# Side-chain replacements in a minibinder against CmtR

The target was the HTH-type transcriptional regulator CmtR from Dermatophilus congolensis.

Target sequence: MTSAPTASASPSTSHSEADTTAVLIFRSFADRTRLTIIRRLLLGEQRVVELVNHLGLAQSTVSAHIACMRQSCLLHIRHEGRSTYYSLAAPELTRSLLHAAESLIDSLGAITDPRAAEADA

Starting binder: GAIDEERFERVMEDYLRALAEVLKPPEELGISEEEFEEIVRDLFFEFLEDFEMQTGQEVPESLEDALFAEFLRQYRERAEEAARRRRAQ

Co-folded model of the target and the binder:
């Protein structure tokens, strides 16, 4: 209860405002299709047609999710003629976030299975 | 030289419907109208590429400006409708 350091992380933002921003970030990641696309983009720059060929998804689906991530500033864009190449704006931070999520999933799975606990009740 | 207009409209409607389910209006993210139109223009060219691959038809360059204007208009309408639905919750 004592000795908590002064909240010295640079933001003077209330926890409510930081939570709002975090929600927007997590929403950008919170889609099974977008996670799949992100994992491909960790391998390098891609056009939508290349993502479609590798993932077997409809192009409208891939383009919509790319646009969502682009609108949220998660992507860098490079144009070559009419072609647009997409890459992650912060690939190492994105990789770290995904690894942290995987670690959390492993930790929670090792502790308890909510459905098994409910069945015992 | 003309493209199959009925098929073009059908493919475009499906494409825009998918976009509108995911893509938020620019004011929710604080981007300029100029940035928004750049995003939509890139989406438009991706749509054209998809249409040309699906159909084997080539969209003439002379039609691109008019088709982009229509694509942008329809996208804005669908995005605004989706935003209204979210606020009416």

All structures and effects on binding here were computed, not measured, and reflect how favorably a model judged each predicted interface.

## Trial 1: L29→M, D50→M, E64→A

With these three binder replacements, predicted binding was stronger, and the variant became the working design. In helix 2, D50 had packed only against target Q59, while M50 also reached target V49 and V52. A flexible, nonpolar side chain plausibly suited those valines better than a carboxylate. Loop residue M29 kept leucine's contact with target Q71, and A64 in helix 3 gave up a salt bridge to target R82. No replacement was tested alone, so the credit stayed shared.

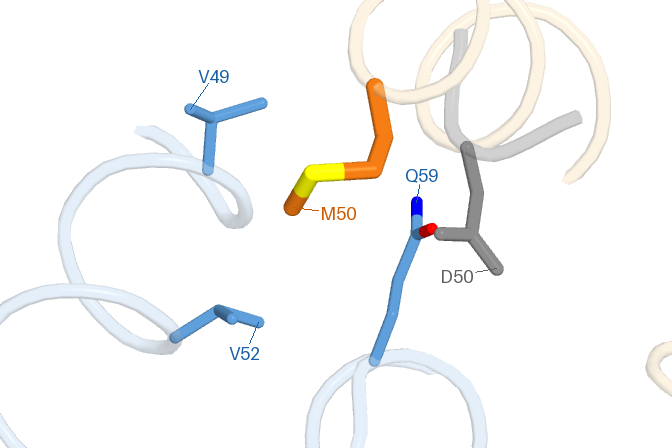
D50→M beside target V49, V52 and Q59, with the old side chain in gray, the new one in orange and target residues in blue. These views use one predicted model apiece and draw its polar contacts as dashes; the text counts only contacts that most of the models share.

## Trial 2: L23→M, F45→W

This pair lowered predicted affinity and was dropped. The binder's M23, in the loop, still lay against target A67, and W45 in helix 2 against target R82. The larger indole found no new partner, and binder M50 lost touch with target V49, but the contacts offered little further explanation.

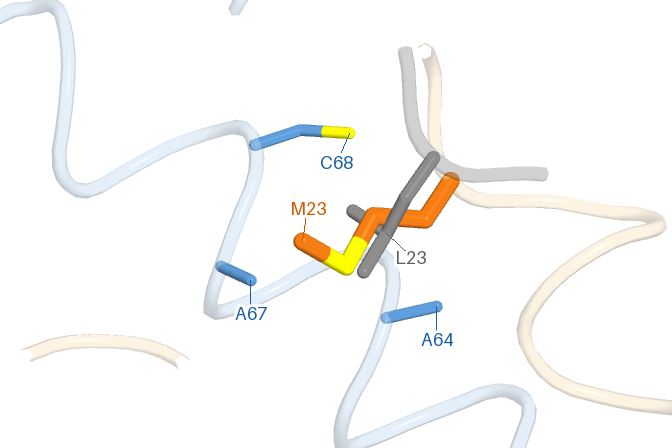
L23→M with target A64, A67 and C68.

## Trial 3: Y15→A, I31→Q, F45→M

Predicted binding was about the same, so the working design stayed. In binder helix 1, Y15 had covered target Q59, S60 and S63 and hydrogen-bonded to S63, whereas alanine only grazed S60. M45 largely let go of target R82. Meanwhile, loop residue Q31 and the backbone of binder K24 formed hydrogen bonds to target Q71, which may have offset those losses.

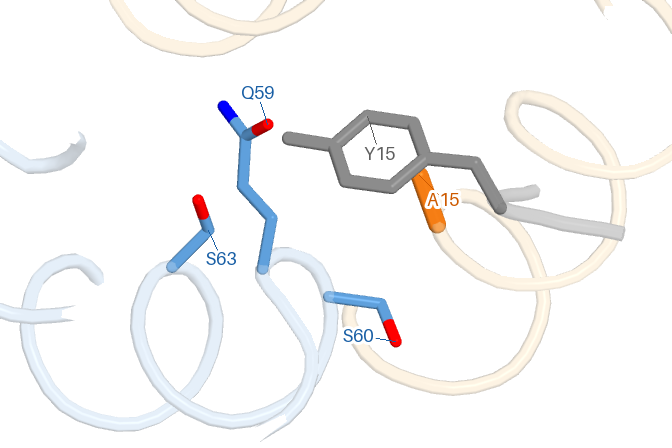
Y15→A with target Q59, S60 and S63.

## Trial 4: F45→N, E46→D

These helix 2 replacements were predicted to stabilize the complex, and both were carried forward. N45 still rested against target R82. The shorter D46 lost glutamate's hydrogen bond to target S63 but kept its packing with target V48 and Y86, its hydrogen bond to Y86 and a backbone-mediated one with target Q59. New hydrogen bonds joined binder E49 to target S83 and, through backbone, binder V59 to target R82. The smaller side chains may have let the helix settle more snugly.

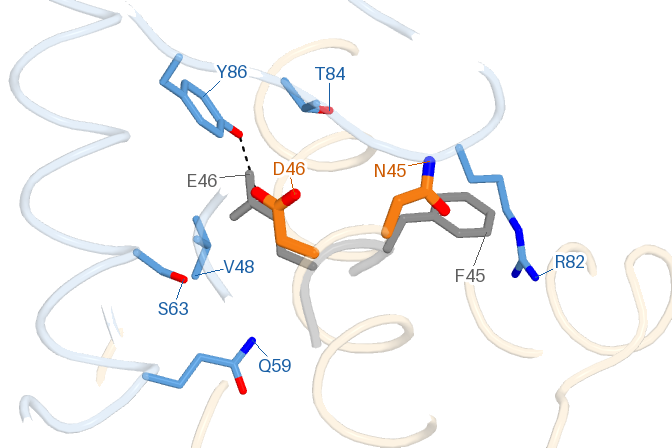
E46→D and F45→N among target V48, Q59, S63, R82, T84 and Y86.

## Trial 5: L43→I, L48→F, E49→M

Predicted affinity fell with this helix 2 set, which was discarded. Binder E49 had made a salt bridge to target R47 and a hydrogen bond to target S83. Methionine could supply neither and instead leaned on target R82 and S83, so the missing carboxylate was a likely cost. I43 touched target A67 in place of S63, and F48 had no lasting partner.

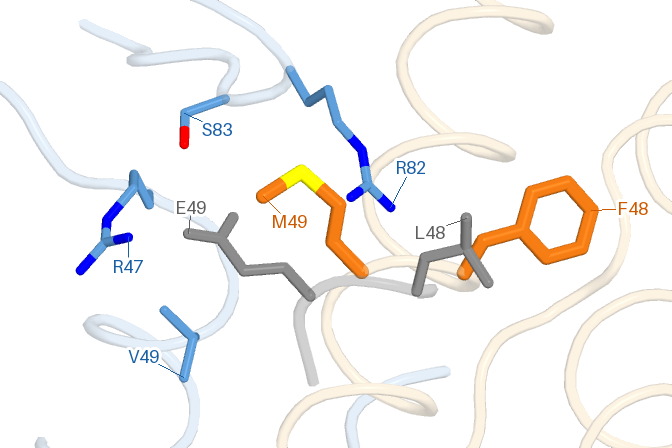
E49→M and L48→F near target R47, V49, R82 and S83.

## Trial 6: L23→Y, M29→K, I39→H

The three replacements left predicted binding essentially unchanged and were not kept. In the binder loop, Y23 lost leucine's contact with target A67, and K29 only brushed target Q71. H39 in helix 2 packed against target R70, as isoleucine had, and added a hydrogen bond to it. Either these contacts mattered little or the gain balanced the losses.

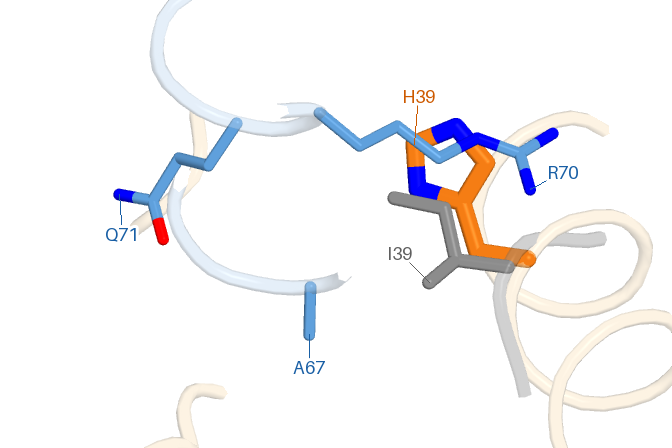
I39→H with target A67, R70 and Q71.

## Trial 7: Y15→F, M29→H, M50→E

This combination was predicted to destabilize the complex and was set aside. Without the hydroxyl, binder F15 could not hydrogen-bond to target S63, and its packing shrank to that serine alone. E50 reached the same partners as methionine but put a charge beside target V49 and V52. Either change could have outweighed the new hydrogen bond from binder H29 to target Q71.

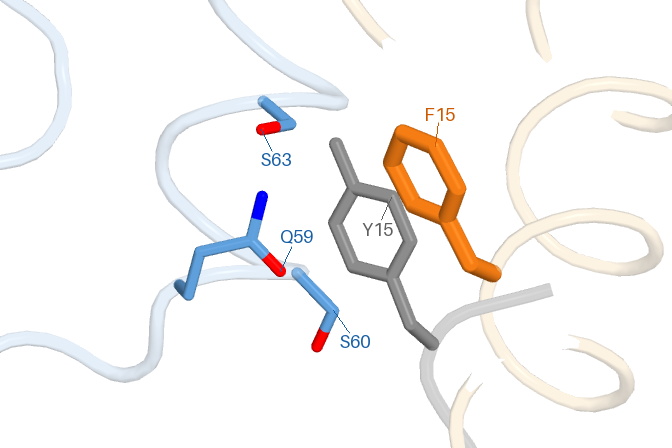
Y15→F with target Q59, S60 and S63.

## Trial 8: Y15→L, M29→R, D42→Y

Predicted binding was weaker, and the working design stood. In binder helix 2, D42 had formed a salt bridge with target R70. Tyrosine kept a hydrogen bond to target H79 and reached target I77, but could not replace the charge pairing. Binder L15 only skimmed the surface tyrosine had covered, and R29 left target Q71, so several losses could have contributed.

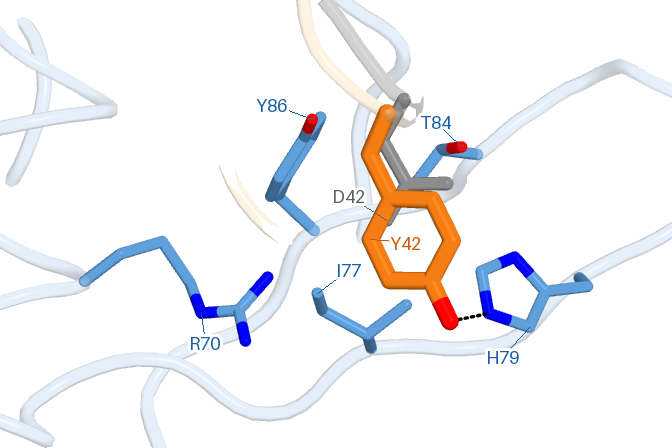
D42→Y among target R70, I77, H79, T84 and Y86.

## Trial 9: M29→S, L43→Y, M50→T

This variant had lower predicted affinity and was not adopted. The short T50 retained target Q59 but no longer reached target V49 or V52. Binder Y43 spread from target S63 onto A64, while binder Y15 lost its hydrogen bond to S63, perhaps because the added ring crowded that spot. Binder S29 still touched target Q71.

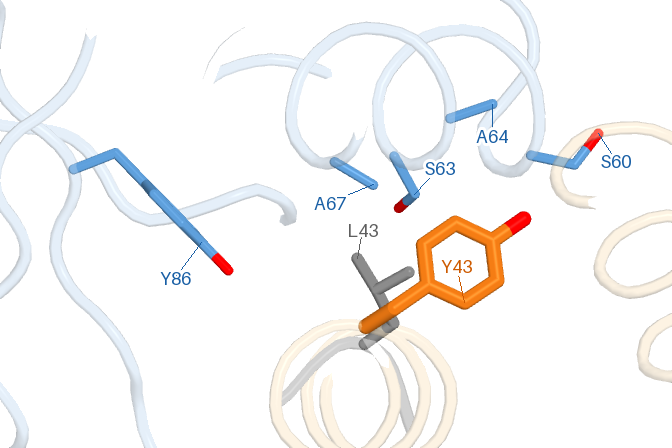
L43→Y with target S60, S63, A64, A67 and Y86.

## Trial 10: A18→G, L23→F, M53→E

Together these strengthened predicted binding and gave the new working design. In binder helix 2, position 53 exchanged methionine's packing on target V49 for a glutamate hydrogen bond to target N53, whose amide is a natural donor to a carboxylate. G18 in helix 1 grazed target S60 as alanine had, and F23 lost leucine's contact with target A67. The new hydrogen bond was the most visible gain, though its effect was not isolated.

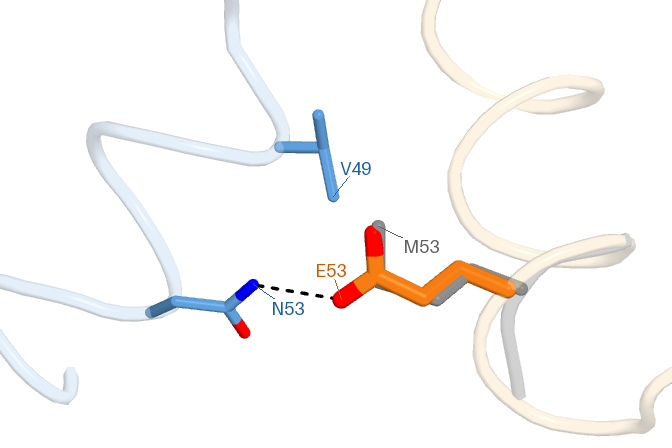
M53→E with target V49 and N53.

## Trial 11: L19→E, E38→D, E52→Q

Predicted affinity dropped sharply, and the set was rejected. L19 in binder helix 1 had packed against target S63 and A64, but glutamate lay against target T61 instead. In helix 2, neutral Q52 lost the salt bridge E52 had made with target R82, while D38 remained marginal. Binder D46 also stopped packing on target Y86, and binder E53 lost its bond to target N53. Charging a nonpolar contact while neutralizing an ion pair may have shifted the whole fit.

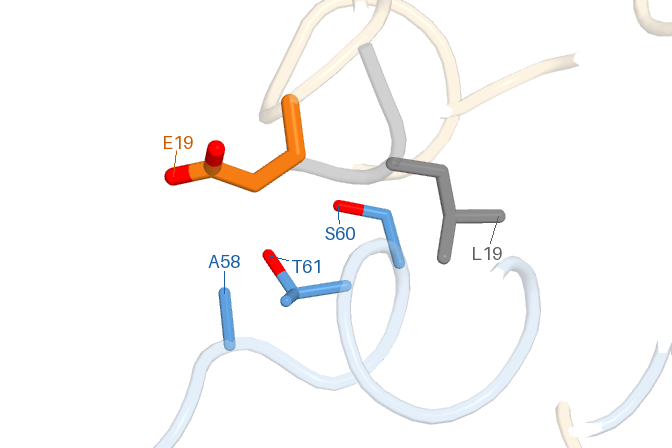
L19→E with target A58, S60 and T61, the old binder laid onto the new pose.

## Trial 12: Y15→S, G18→S

With two serines in helix 1, predicted binding was much weaker, and neither was kept. Binder S18 gained a hydrogen bond to target S60, but S15 lost both the ring's packing and the bond to target S63. The backbone-mediated bond between binder D46 and target Q59 also disappeared. Since alanine at 15 had been tolerated in trial 3, losing the ring was probably not the whole explanation.

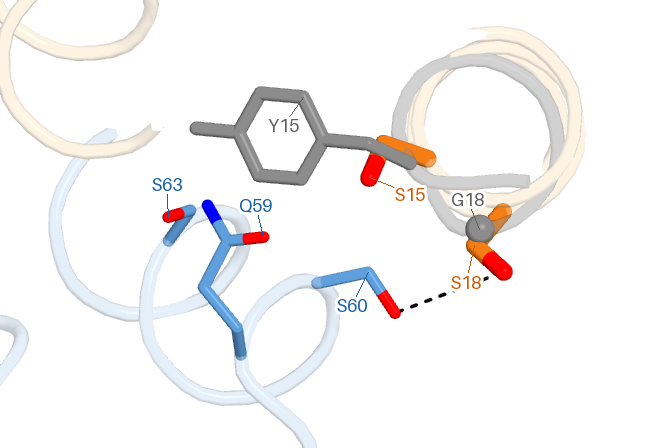
Y15→S and G18→S with target Q59, S60 and S63.

## Trial 13: K24→V, E53→D

The pair was predicted to destabilize the complex and went no further. Binder D53 kept glutamate's charge but lost the hydrogen bond to target N53, suggesting that it was too short. In the loop, V24 gave up only a faint contact with target Q71.

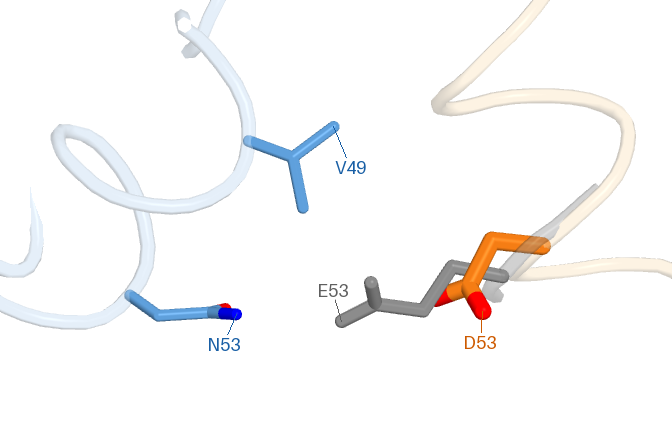
E53→D with target V49 and N53.

## Trial 14: D42→K, F47→L

Predicted binding was far weaker, and both helix 2 replacements were discarded. The binder could no longer be placed reliably, so its new contacts were unknown. Binder D42 had paired with target R70 and hydrogen-bonded to target H79, and lysine would plausibly repel that arginine. F47 had only grazed target Q59, though it might have supported the binder's own fold.

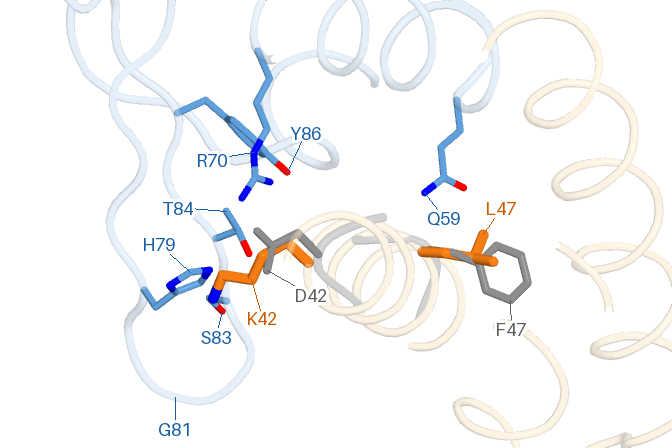
D42→K and F47→L laid onto the earlier design's pose, with target Q59, R70, H79, G81, S83, T84 and Y86.

## Trial 15: Y15→F, L48→E

These replacements reduced predicted affinity, leaving the working design in place. Binder F15 kept the packing against target Q59, S60 and S63 but lacked the hydrogen bond to S63. E48 in helix 2 gained a salt bridge to target R82, which leucine had hardly touched. That ion pair apparently did not repay the loss of the hydroxyl, the leucine or both.

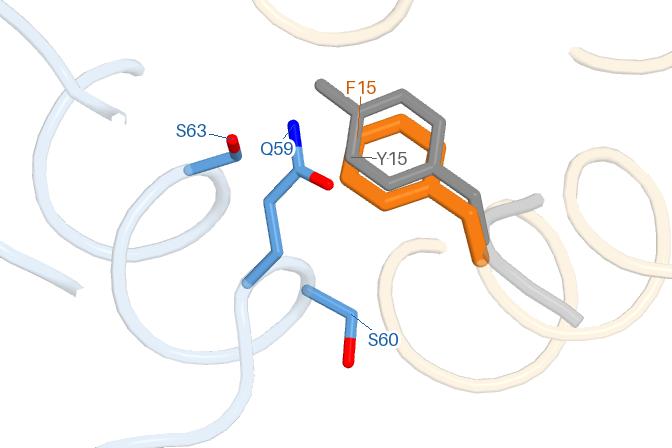
Y15→F beside target Q59, S60 and S63.

## Trial 16: G18→L, E49→I, E52→Y

This set greatly weakened predicted binding and was dropped. No dependable binding arrangement emerged, so only the old contacts could be read. Binder E49 and E52 had formed salt bridges with target R47 and R82, which neither isoleucine nor tyrosine could make. Leucine at binder position 18 might also have crowded target S60.

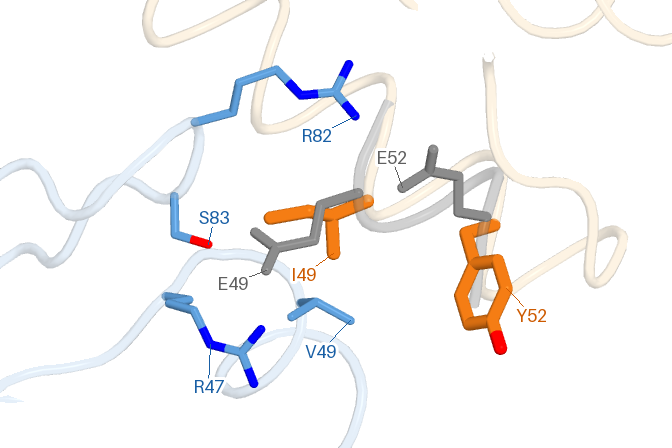
E49→I and E52→Y laid onto the earlier design's pose, with target R47, V49, R82 and S83.

## Trial 17: I39→G, A64→G

Predicted affinity hardly moved, and the glycines were not carried forward. Binder G39 lost most of isoleucine's packing against target R70, and G64 lost a faint contact with target R82. Neither contact seemed to contribute much.

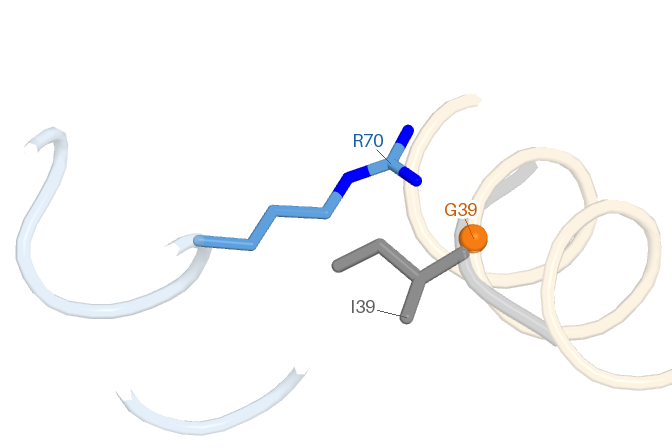
I39→G with target R70.

## Trial 18: Y15→F, E28→D, E49→D

Predicted binding was weaker, so the working design was retained. Binder F15 again kept its packing but lacked the bond to target S63. D49 still hydrogen-bonded to target S83 but lost the salt bridge to target R47 and the packing on R47 and V49, probably for lack of reach. Binder loop position 28 had no steady target contact with either side chain.

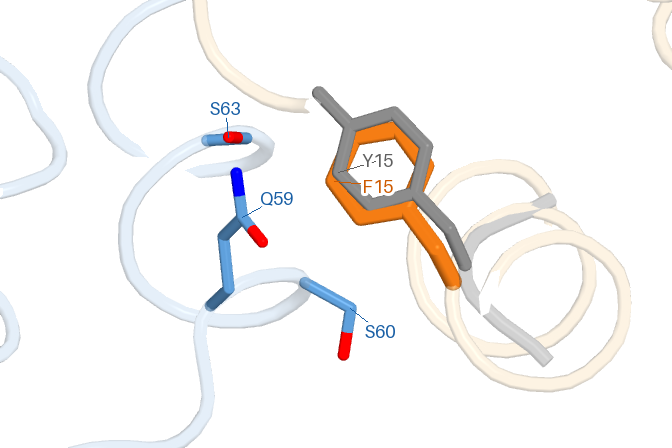
Y15→F alongside target Q59, S60 and S63.

## What the predictions favor against CmtR

The best design came from trial 10 and carried A18→G, L23→F, L29→M, F45→N, E46→D, D50→M, M53→E and E64→A. Its interface was modelled with confidence, and its predicted binding was far stronger than that of the starting binder.

Final binder: GAIDEERFERVMEDYLRGLAEVFKPPEEMGISEEEFEEIVRDLFNDFLEMFEEQTGQEVPESLADALFAEFLRQYRERAEEAARRRRAQ

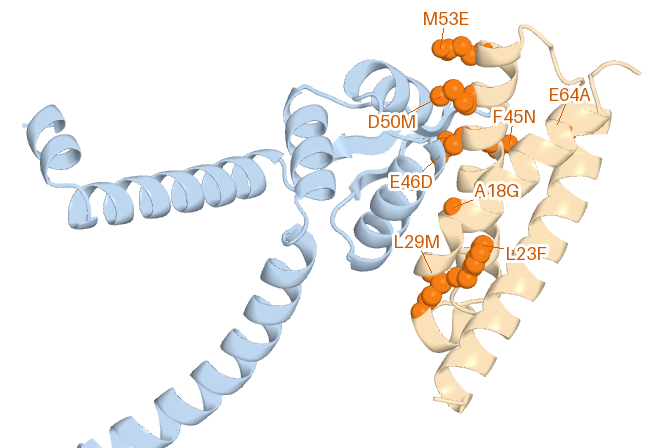
The whole final complex, with the target in pale blue, the binder in pale orange and side chains that differ from the start as orange spheres.

The predictions favored carboxylates along binder helix 2, facing the target's arginines and hydrogen-bond donors. Binder D42 met target R70 and H79, D46 met target Y86, E49 met target R47 and S83, E52 met target R82, and E53 met target N53. Length seemed to matter too, with glutamate preferred at binder positions 49 and 53, and aspartate at 46 alongside N45.

For packing, they favored binder M50 over target V49, V52 and Q59, with binder L19 and L43 near target S63. Tyrosine was the preferred choice at binder position 15, where it combined packing with a hydrogen bond to target S63. Every variant with phenylalanine there had weaker predicted binding, although one with alanine held level, possibly through compensating contacts. Binder positions 23, 29 and 39 appeared more forgiving.

The changes to avoid were removing or reversing the charges at binder positions 42, 49 and 52, placing charge at 19 or 50, shortening M50 and enlarging G18. Because replacements were always tested in groups, each of these preferences remained an inference.